User: The target is a response regulatory domain-containing protein from Omnitrophica bacterium.

Target sequence: MPYIILLMEDDDVLRRYLAKLLRGDGFEVIEAPTIKTAVESVQEQKIDIVVADLKMPDDTAIGFMNKISDLRLHIPVIIMTAYGDWETYLEALDLGVCAYLNKPIEYSDLKEKIKIGLLKNKH

Starting minibinder: LPPAALVELYTQGFDAYMRAIAQAEAERDVKSMERILGGFKRLYRYADALPAAAPLARQIKAEIKRVKGSIKRNRN

Predicted structure:
């Protein structure tokens, strides 16, 4: 069975581009343009890993991580960001983020981080 | 996470702090420098707890010392 990636990105062009590449590599991808949609998705089906833009129109990836923790869901999360925001970095680190990627995203780097994050989930 | 992945993650944090402290020093923004110093100390605890990150932990500790001195100079 393919791994299921929740891709949280509000930029339609970037989101569809990354989703196409990930699907081409054999992943199932659920696209979420908002935090609200992302939270609905994790409640509707099993998600193996989350790839999330830090800043979303309705909340942050940090807010998302807090919400899924409140739901007692332990899903690995990779955060994407435009440049290192050191304050948000510490919040993500405290919440157990798997990786923190700087935009512009190199797909090979994202794919590697997904593979590492999925090792954590295999238990 | 594997230790190498954690070292990379902590290194990204250190690089972000280094950029932030350089800008706060250029602006002589002591309040920001003090907040960033707190962040260096928090990152140090993560790196110090991981043997694979020992070289990074030493760099962070040295930077904490340097920033404390910089804060004193900019308060006067």
């Amino acid at each position: 069975m393919p791994y299921i990636i929740l891709l949280m990105e509000d930029d339609d062009v970037l989101r569809r581009y990354l989703a196409k590449l990930l699907r081409g590599d054999g992943f199932e991808v659920i696209e979420a343009p908002t935090i609200k949609t992302a939270v609905e998705s994790v409640q509707e089906q099993k998600i193996d890993i989350v790839v999330a833009d830090l800043k979303m129109p309705d909340d942050t990836a940090i807010g998302f991580m807090n919400k899924i923790s409140d739901l007692r869901l332990h899903i690995p999360v990779i955060i994407m960001t435009a440049y290192g925001d050191w304050e948000t970095y510490l919040e993500a680190l405290d919440l157990g983020v798997c990786a923190y990627l700087n935009k512009p995203i190199e797909y090979s780097d994202l794919k590697e981080k997904i593979k590492i994050g999925l090792l954590k989930n295999k238990h | 996470l594997p230790p190498a992945a954690l070292v990379e993650l902590y290194t990204q944090g250190f690089d972000a702090y280094m950029r932030a402290i350089a800008q706060a020093e250029a602006e002589r923004d002591v309040k920001s420098m003090e907040r960033i110093l707190g962040g260096f100390k928090r990152l140090y605890r993560y790196a110090d707890a991981l043997p694979a990150a020992a070289p990074l932990a030493r760099q962070i500790k040295a930077e904490i010392k340097r920033v404390k001195g910089s804060i004193k100079r900019n308060r006067n």

Reply: Every structure and outcome here comes from computational prediction, and none is measured in an experiment.

User: What does I36V do to the binder?

Reply: It is predicted to weaken binding. Position 36, in the binder's second helix, rests against the target's W86. Valine still reaches that tryptophan, but the binder's A16 loses touch with it. The shorter side chain probably supports the large indole ring less well.

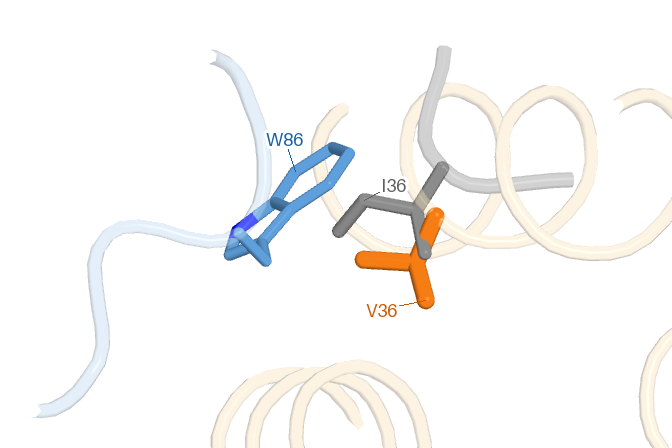
I36V beside target W86, with the old side chain gray, the new one orange and target residues blue. The close-ups each come from a single predicted structure, whose polar contacts are dashed; the discussion ignores those that don't recur across predictions.

User: And I36Y, at the same position?

Reply: Predicted affinity is higher, making this the best design so far. Y36 lies against target W86 and E87, and its backbone hydrogen-bonds to W86. The binder's F40 and L43 now meet W86 too, while its R35 shifts from W86 toward E87. Tyrosine seems to seat the second helix more closely around the tryptophan.

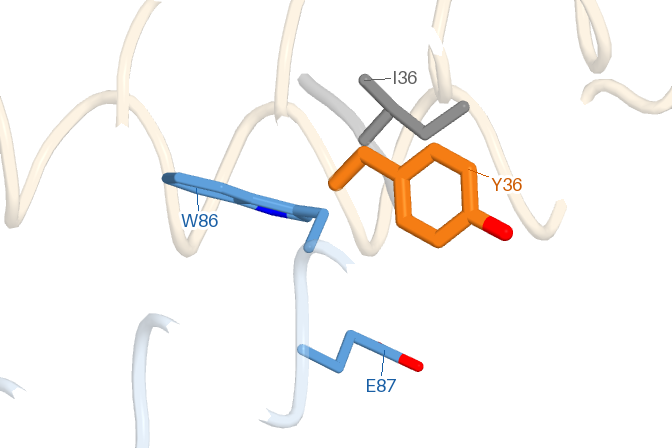
I36Y with target W86 and E87.

User: With Y36 in place, what about L1V/Y17N/R19L?

Reply: This mutant is a far poorer predicted binder. V1 keeps the contact with target C98, and N17 still touches W86, though with a small polar amide replacing an aromatic ring. L19 lacks R19's faint contact with target G84. Elsewhere, the binder's L9, A16 and R35 lose packing against V97, W86 and E87, respectively. Losing the ring is a plausible cause, but the mutations cannot be judged separately.

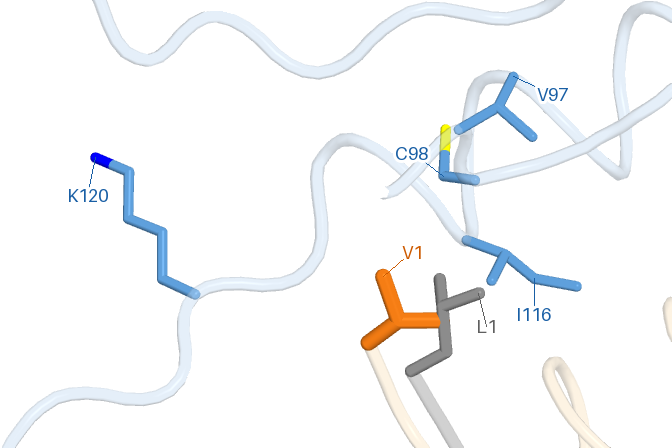
L1V with target V97, C98, I116 and K120.

User: How does Y36F fare?

Reply: It is computed to be strongly unfavorable. F36 still meets target W86, but loses the backbone hydrogen bond and the contact with E87. The binder's F40 also leaves W86, and a new hydrogen bond from its Y46 to the backbone of target D94 does not compensate. Only a hydroxyl has gone, so that group may help position the ring and its helix.

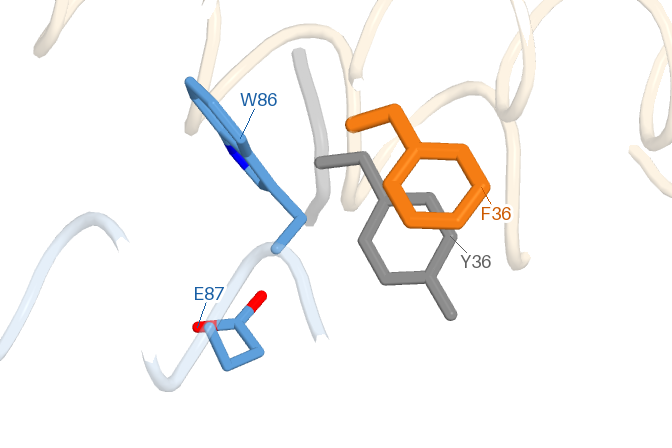
Y36F with target W86 and E87.

User: What happens with L9K?

Reply: Predicted affinity is much lower, and the binder can no longer be placed reliably on the target. L9, in the first helix, nestles among target Y89, L93 and V97, with its backbone hydrogen-bonded to Y89. Lysine would bring a charge into this hydrophobic patch, which is likely costly.

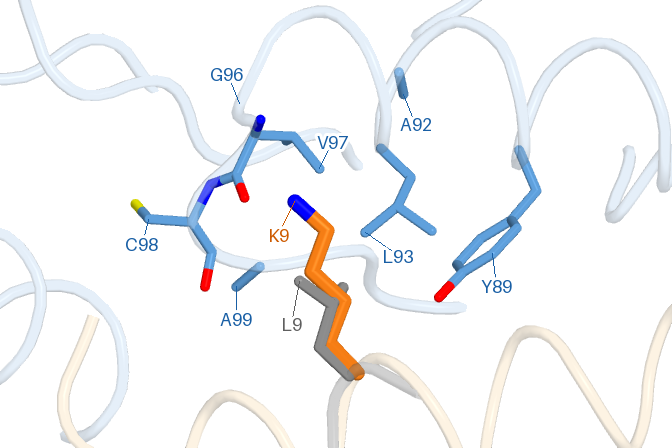
L9K overlaid on the earlier design's pose, with target Y89, A92, L93, G96, V97, C98 and A99.

User: What about G39A?

Reply: It is predicted to weaken binding greatly. G39, in the second helix, only grazes target W86 and L90. Alanine's methyl presses against W86, and the binder's A16 loses contact with that residue. Although alanine usually suits a helix better, glycine may be leaving room that the tryptophan needs.

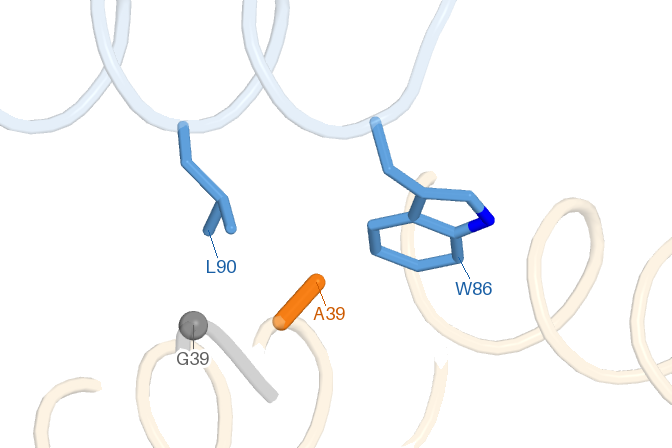
G39A with target W86 and L90.

User: And A16I?

Reply: That mutation is computed to be favorable, and it joins Y36 in the best design so far. From the first helix, A16 reaches only target W86, whereas I16 spans D85, W86, Y89 and Y100. The binder's Q12 also settles against Y100, though its L9 loses packing with Y89. The larger hydrophobic side chain appears to fill space among the target's aromatic rings.

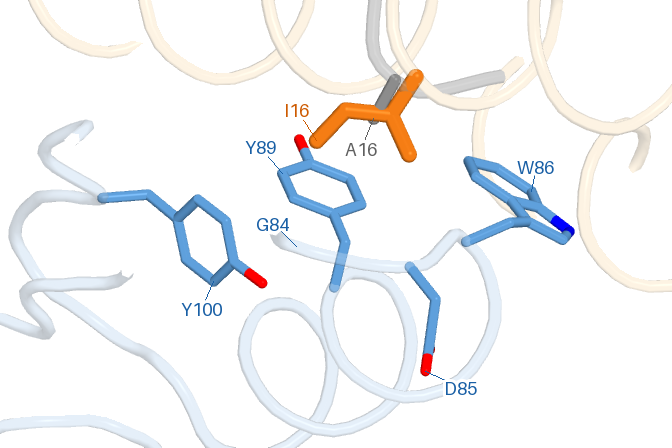
A16I with target G84, D85, W86, Y89 and Y100.

User: What does Y17V do next door?

Reply: It makes a much poorer predicted binder. V17 still touches target W86, but the binder's Y36 loses its backbone hydrogen bond to W86, and F40 loses contact as well. Since those changes are on the other helix, Y17's ring may help organize both helices around the tryptophan.

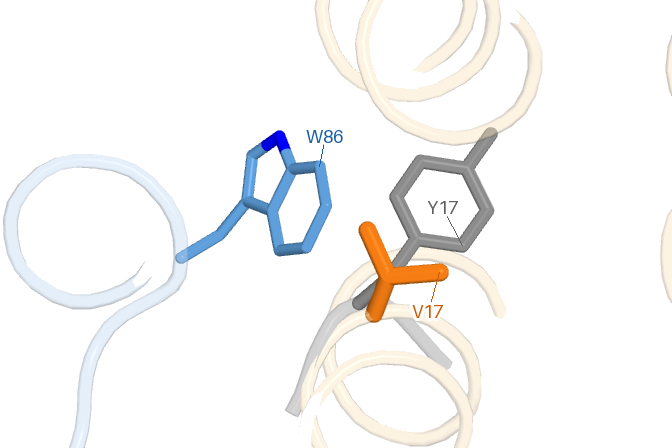
Y17V with target W86.

User: How about A5L/Q12H/G39A?

Reply: Together they are predicted to weaken binding sharply. L5 reaches target K113 and I116, where alanine only brushed I116. H12 trades a hydrogen bond to the backbone of target Y100 for one to N102, and lies against Y89 and Y100. A39 presses on W86 and L90, while the binder's Y36 loses its backbone hydrogen bond. G39A is the likely suspect, given its result alone, but the other mutations' effects remain unresolved.

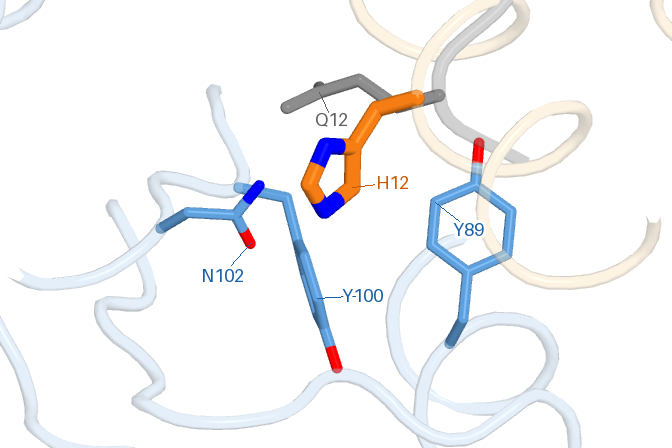
Q12H with target Y89, Y100 and N102.

User: What is the effect of E8Q?

Reply: Predicted affinity is about the same, so E8 stays. Its salt bridge from the first helix to target K113 becomes a hydrogen bond with glutamine. A neutral polar partner apparently serves this lysine about as well as a charged one.

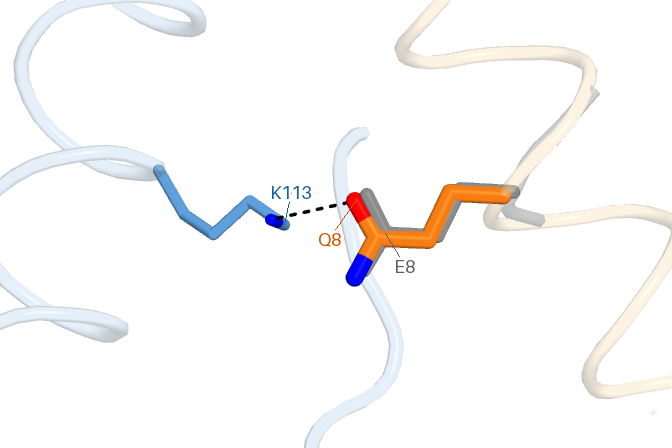
E8Q with target K113.

User: And Y10V/G13I/F40I?

Reply: The combination is computed to be highly unfavorable, with no dependable binding pose. Beforehand, Y10 covers target L93, F40 lies against W86, and G13 sits just within reach of W86 and Y89. The mutant removes two aromatic rings and adds bulk where there was no side chain. Lost packing, crowding or both could be responsible.

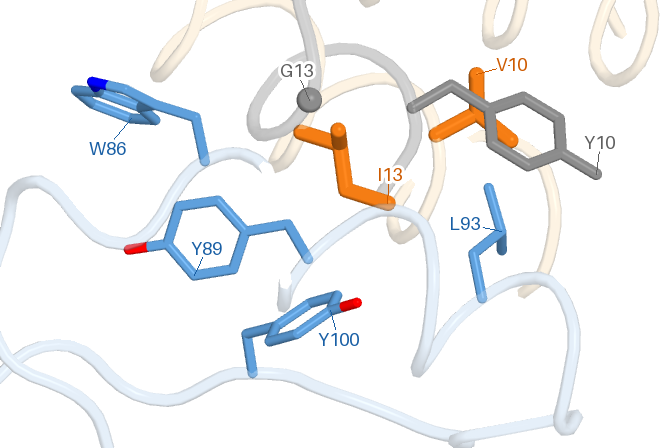
G13I and Y10V with target W86, Y89, L93 and Y100.

User: What does Y17M do?

Reply: It lowers predicted affinity. Methionine contacts target L90 instead of W86, and the binder's F40, L43 and Y36 backbone hydrogen bond all disengage from W86. As with valine, a hydrophobic side chain without the ring seems unable to maintain the arrangement around the tryptophan.

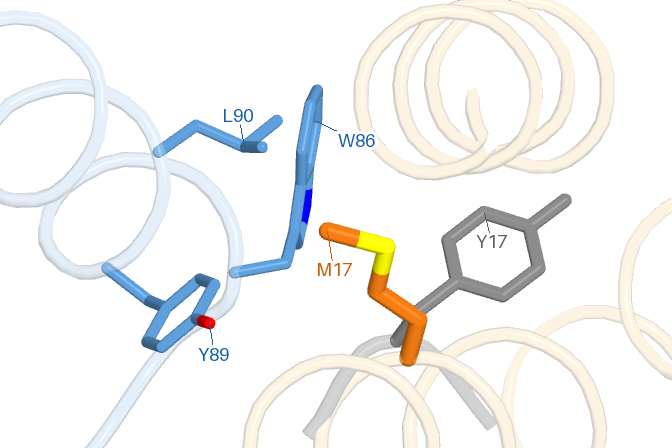
Y17M with target W86, Y89 and L90.

User: What about Y36I, now that I16 is present?

Reply: The reversion is a poorer predicted binder. I36 touches target W86 but makes no backbone hydrogen bond to it. The binder's A20 and R35 move against W86 while F40 and L43 come away, which suggests that the closer fit of the second helix still depends on tyrosine.

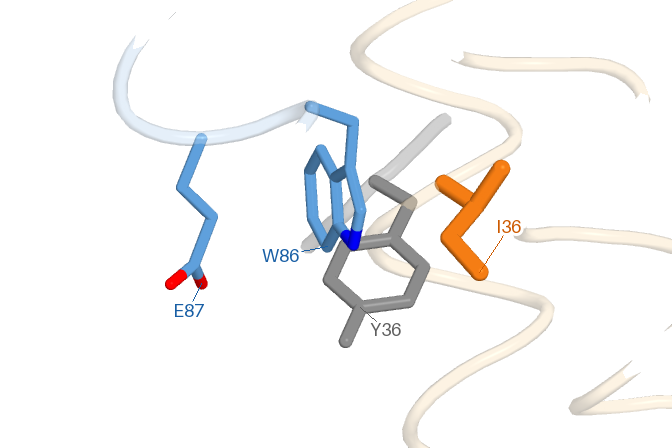
Y36I with target W86 and E87.

User: How does R35H compare?

Reply: It leaves predicted binding essentially unchanged, and R35 is kept. Histidine replaces the salt bridge to target E87 with a hydrogen bond, so a polar partner seems sufficient. The binder's Y36 also loses its backbone hydrogen bond, implying that this bond alone does not explain tyrosine's advantage.

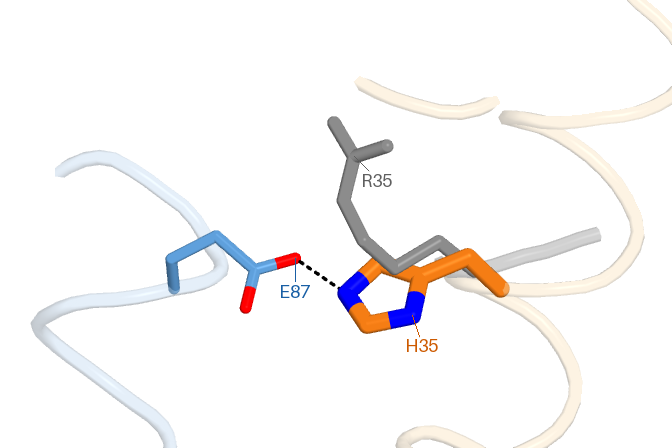
R35H with target E87.

User: What happens with I16V/Y36R/R42W?

Reply: Predicted affinity is far lower, and the position of the binder becomes uncertain. V16 shortens the side chain that spans target D85, W86, Y89 and Y100. R36 puts a charge where tyrosine meets W86. W42 cannot form R42's salt bridge to target D94 and brings a bulky ring near L90. Any of these could contribute.

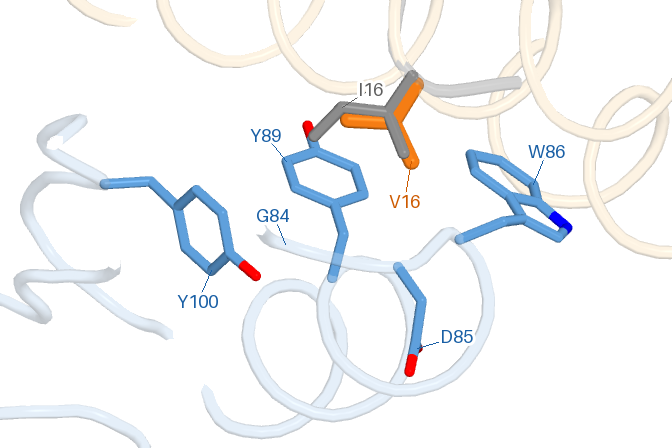
I16V overlaid on the earlier design's pose, with target G84, D85, W86, Y89 and Y100.

User: And L9F?

Reply: It is predicted to weaken binding substantially. F9 keeps the backbone hydrogen bond to target Y89 and the contacts with L93 and V97, and adds packing against Y89 and Y100. The binder's E8 also comes near the like-charged target D109. These contacts do not clearly explain so large a loss, though the rigid ring may fit the patch less well than leucine.

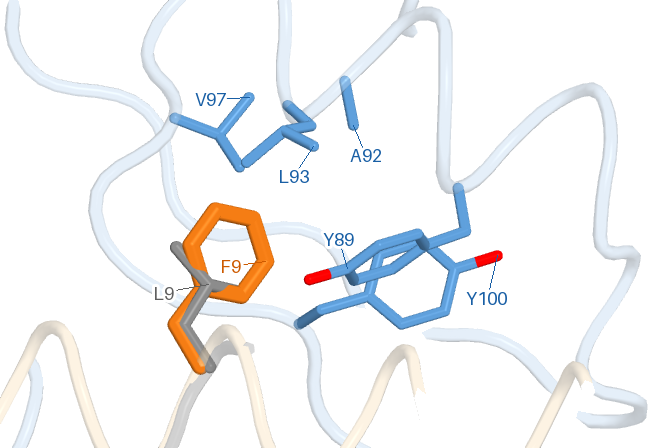
L9F with target Y89, A92, L93, V97 and Y100.

User: What about L1S/Q12E/A20S?

Reply: This mutant is a better predicted binder and becomes the best design so far. S1 gives up leucine's contact with target C98 and only skims I116. E12 hydrogen-bonds to target N102 in place of Q12's contacts with Y100, while S20, like alanine, hardly reaches W86. The binder's A5 takes over from P2 against I116, and L9 regains Y89, although E8 sits near the like-charged D109. The first helix may be settling into a better position, but no single mutation can be credited.

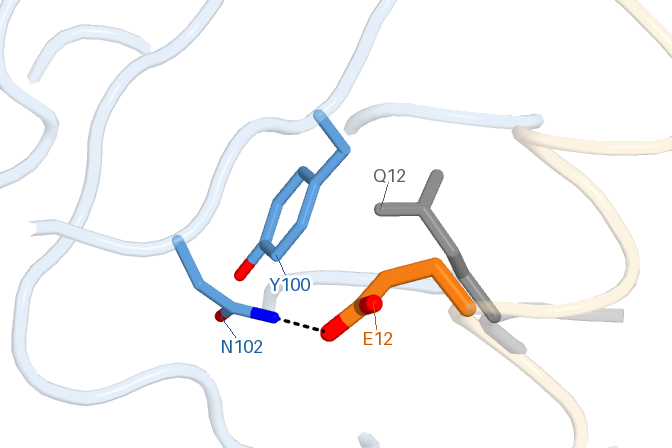
Q12E with target Y100 and N102.

User: What does G39A do in this background?

Reply: It is again computed to be strongly unfavorable. The added methyl pushes against target W86, and the binder's Y36 loses its backbone hydrogen bond to that residue. The repeated result supports the idea that the tryptophan needs this space left open.

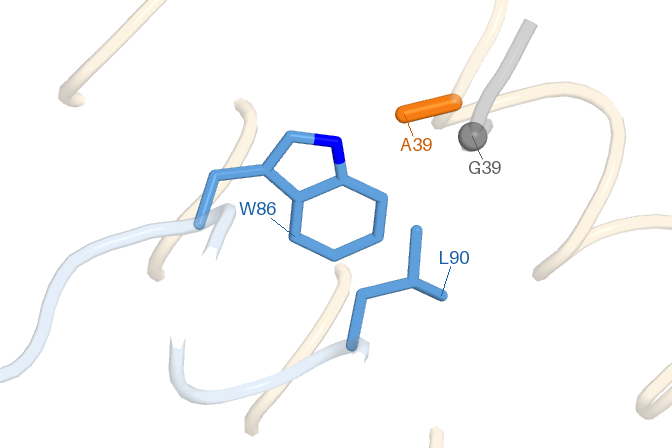
G39A with target W86 and L90.

User: Which design is best overall?

Reply: The one carrying L1S/Q12E/A16I/A20S/I36Y. Its predicted affinity is far higher than that of the starting design, and its interface is modelled with confidence.

Final sequence: SPPAALVELYTEGFDIYMRSIAQAEAERDVKSMERYLGGFKRLYRYADALPAAAPLARQIKAEIKRVKGSIKRNRN

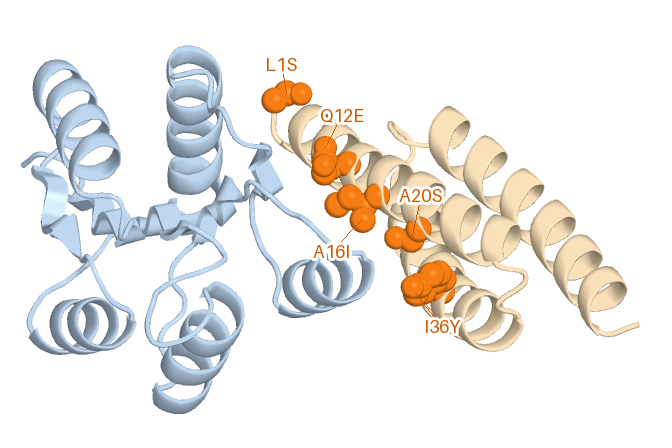
The final complex, with the target pale blue, the binder pale orange and side chains that differ from the start as orange spheres.

User: What does this target want from a binder?

Reply: The predictions favor a close, largely hydrophobic fit around the target's W86, built from both binder helices. They prefer tyrosine at binder positions 17 and 36, isoleucine over alanine at 16, and glycine at 39, with F40 and L43 completing the surroundings. The target's Y89, L93 and V97 form another hydrophobic patch, where leucine at binder position 9 does better than either lysine or phenylalanine. The binder's Y10 and Y46 also cover L93, though neither is tested alone.

Polar side chains suit the edges. Binder position 8 accepts glutamate or glutamine opposite K113, and position 35 accepts arginine or histidine opposite E87. The best design also pairs E12 with target N102, and R42 and Y46 with target D94, but their individual importance is unresolved.

The predictions argue against adding even a methyl at position 39, replacing either tyrosine beside W86, or putting a charge or a large ring at position 9. Extra contacts do not by themselves raise predicted affinity, and side chains apparently need to match the space available.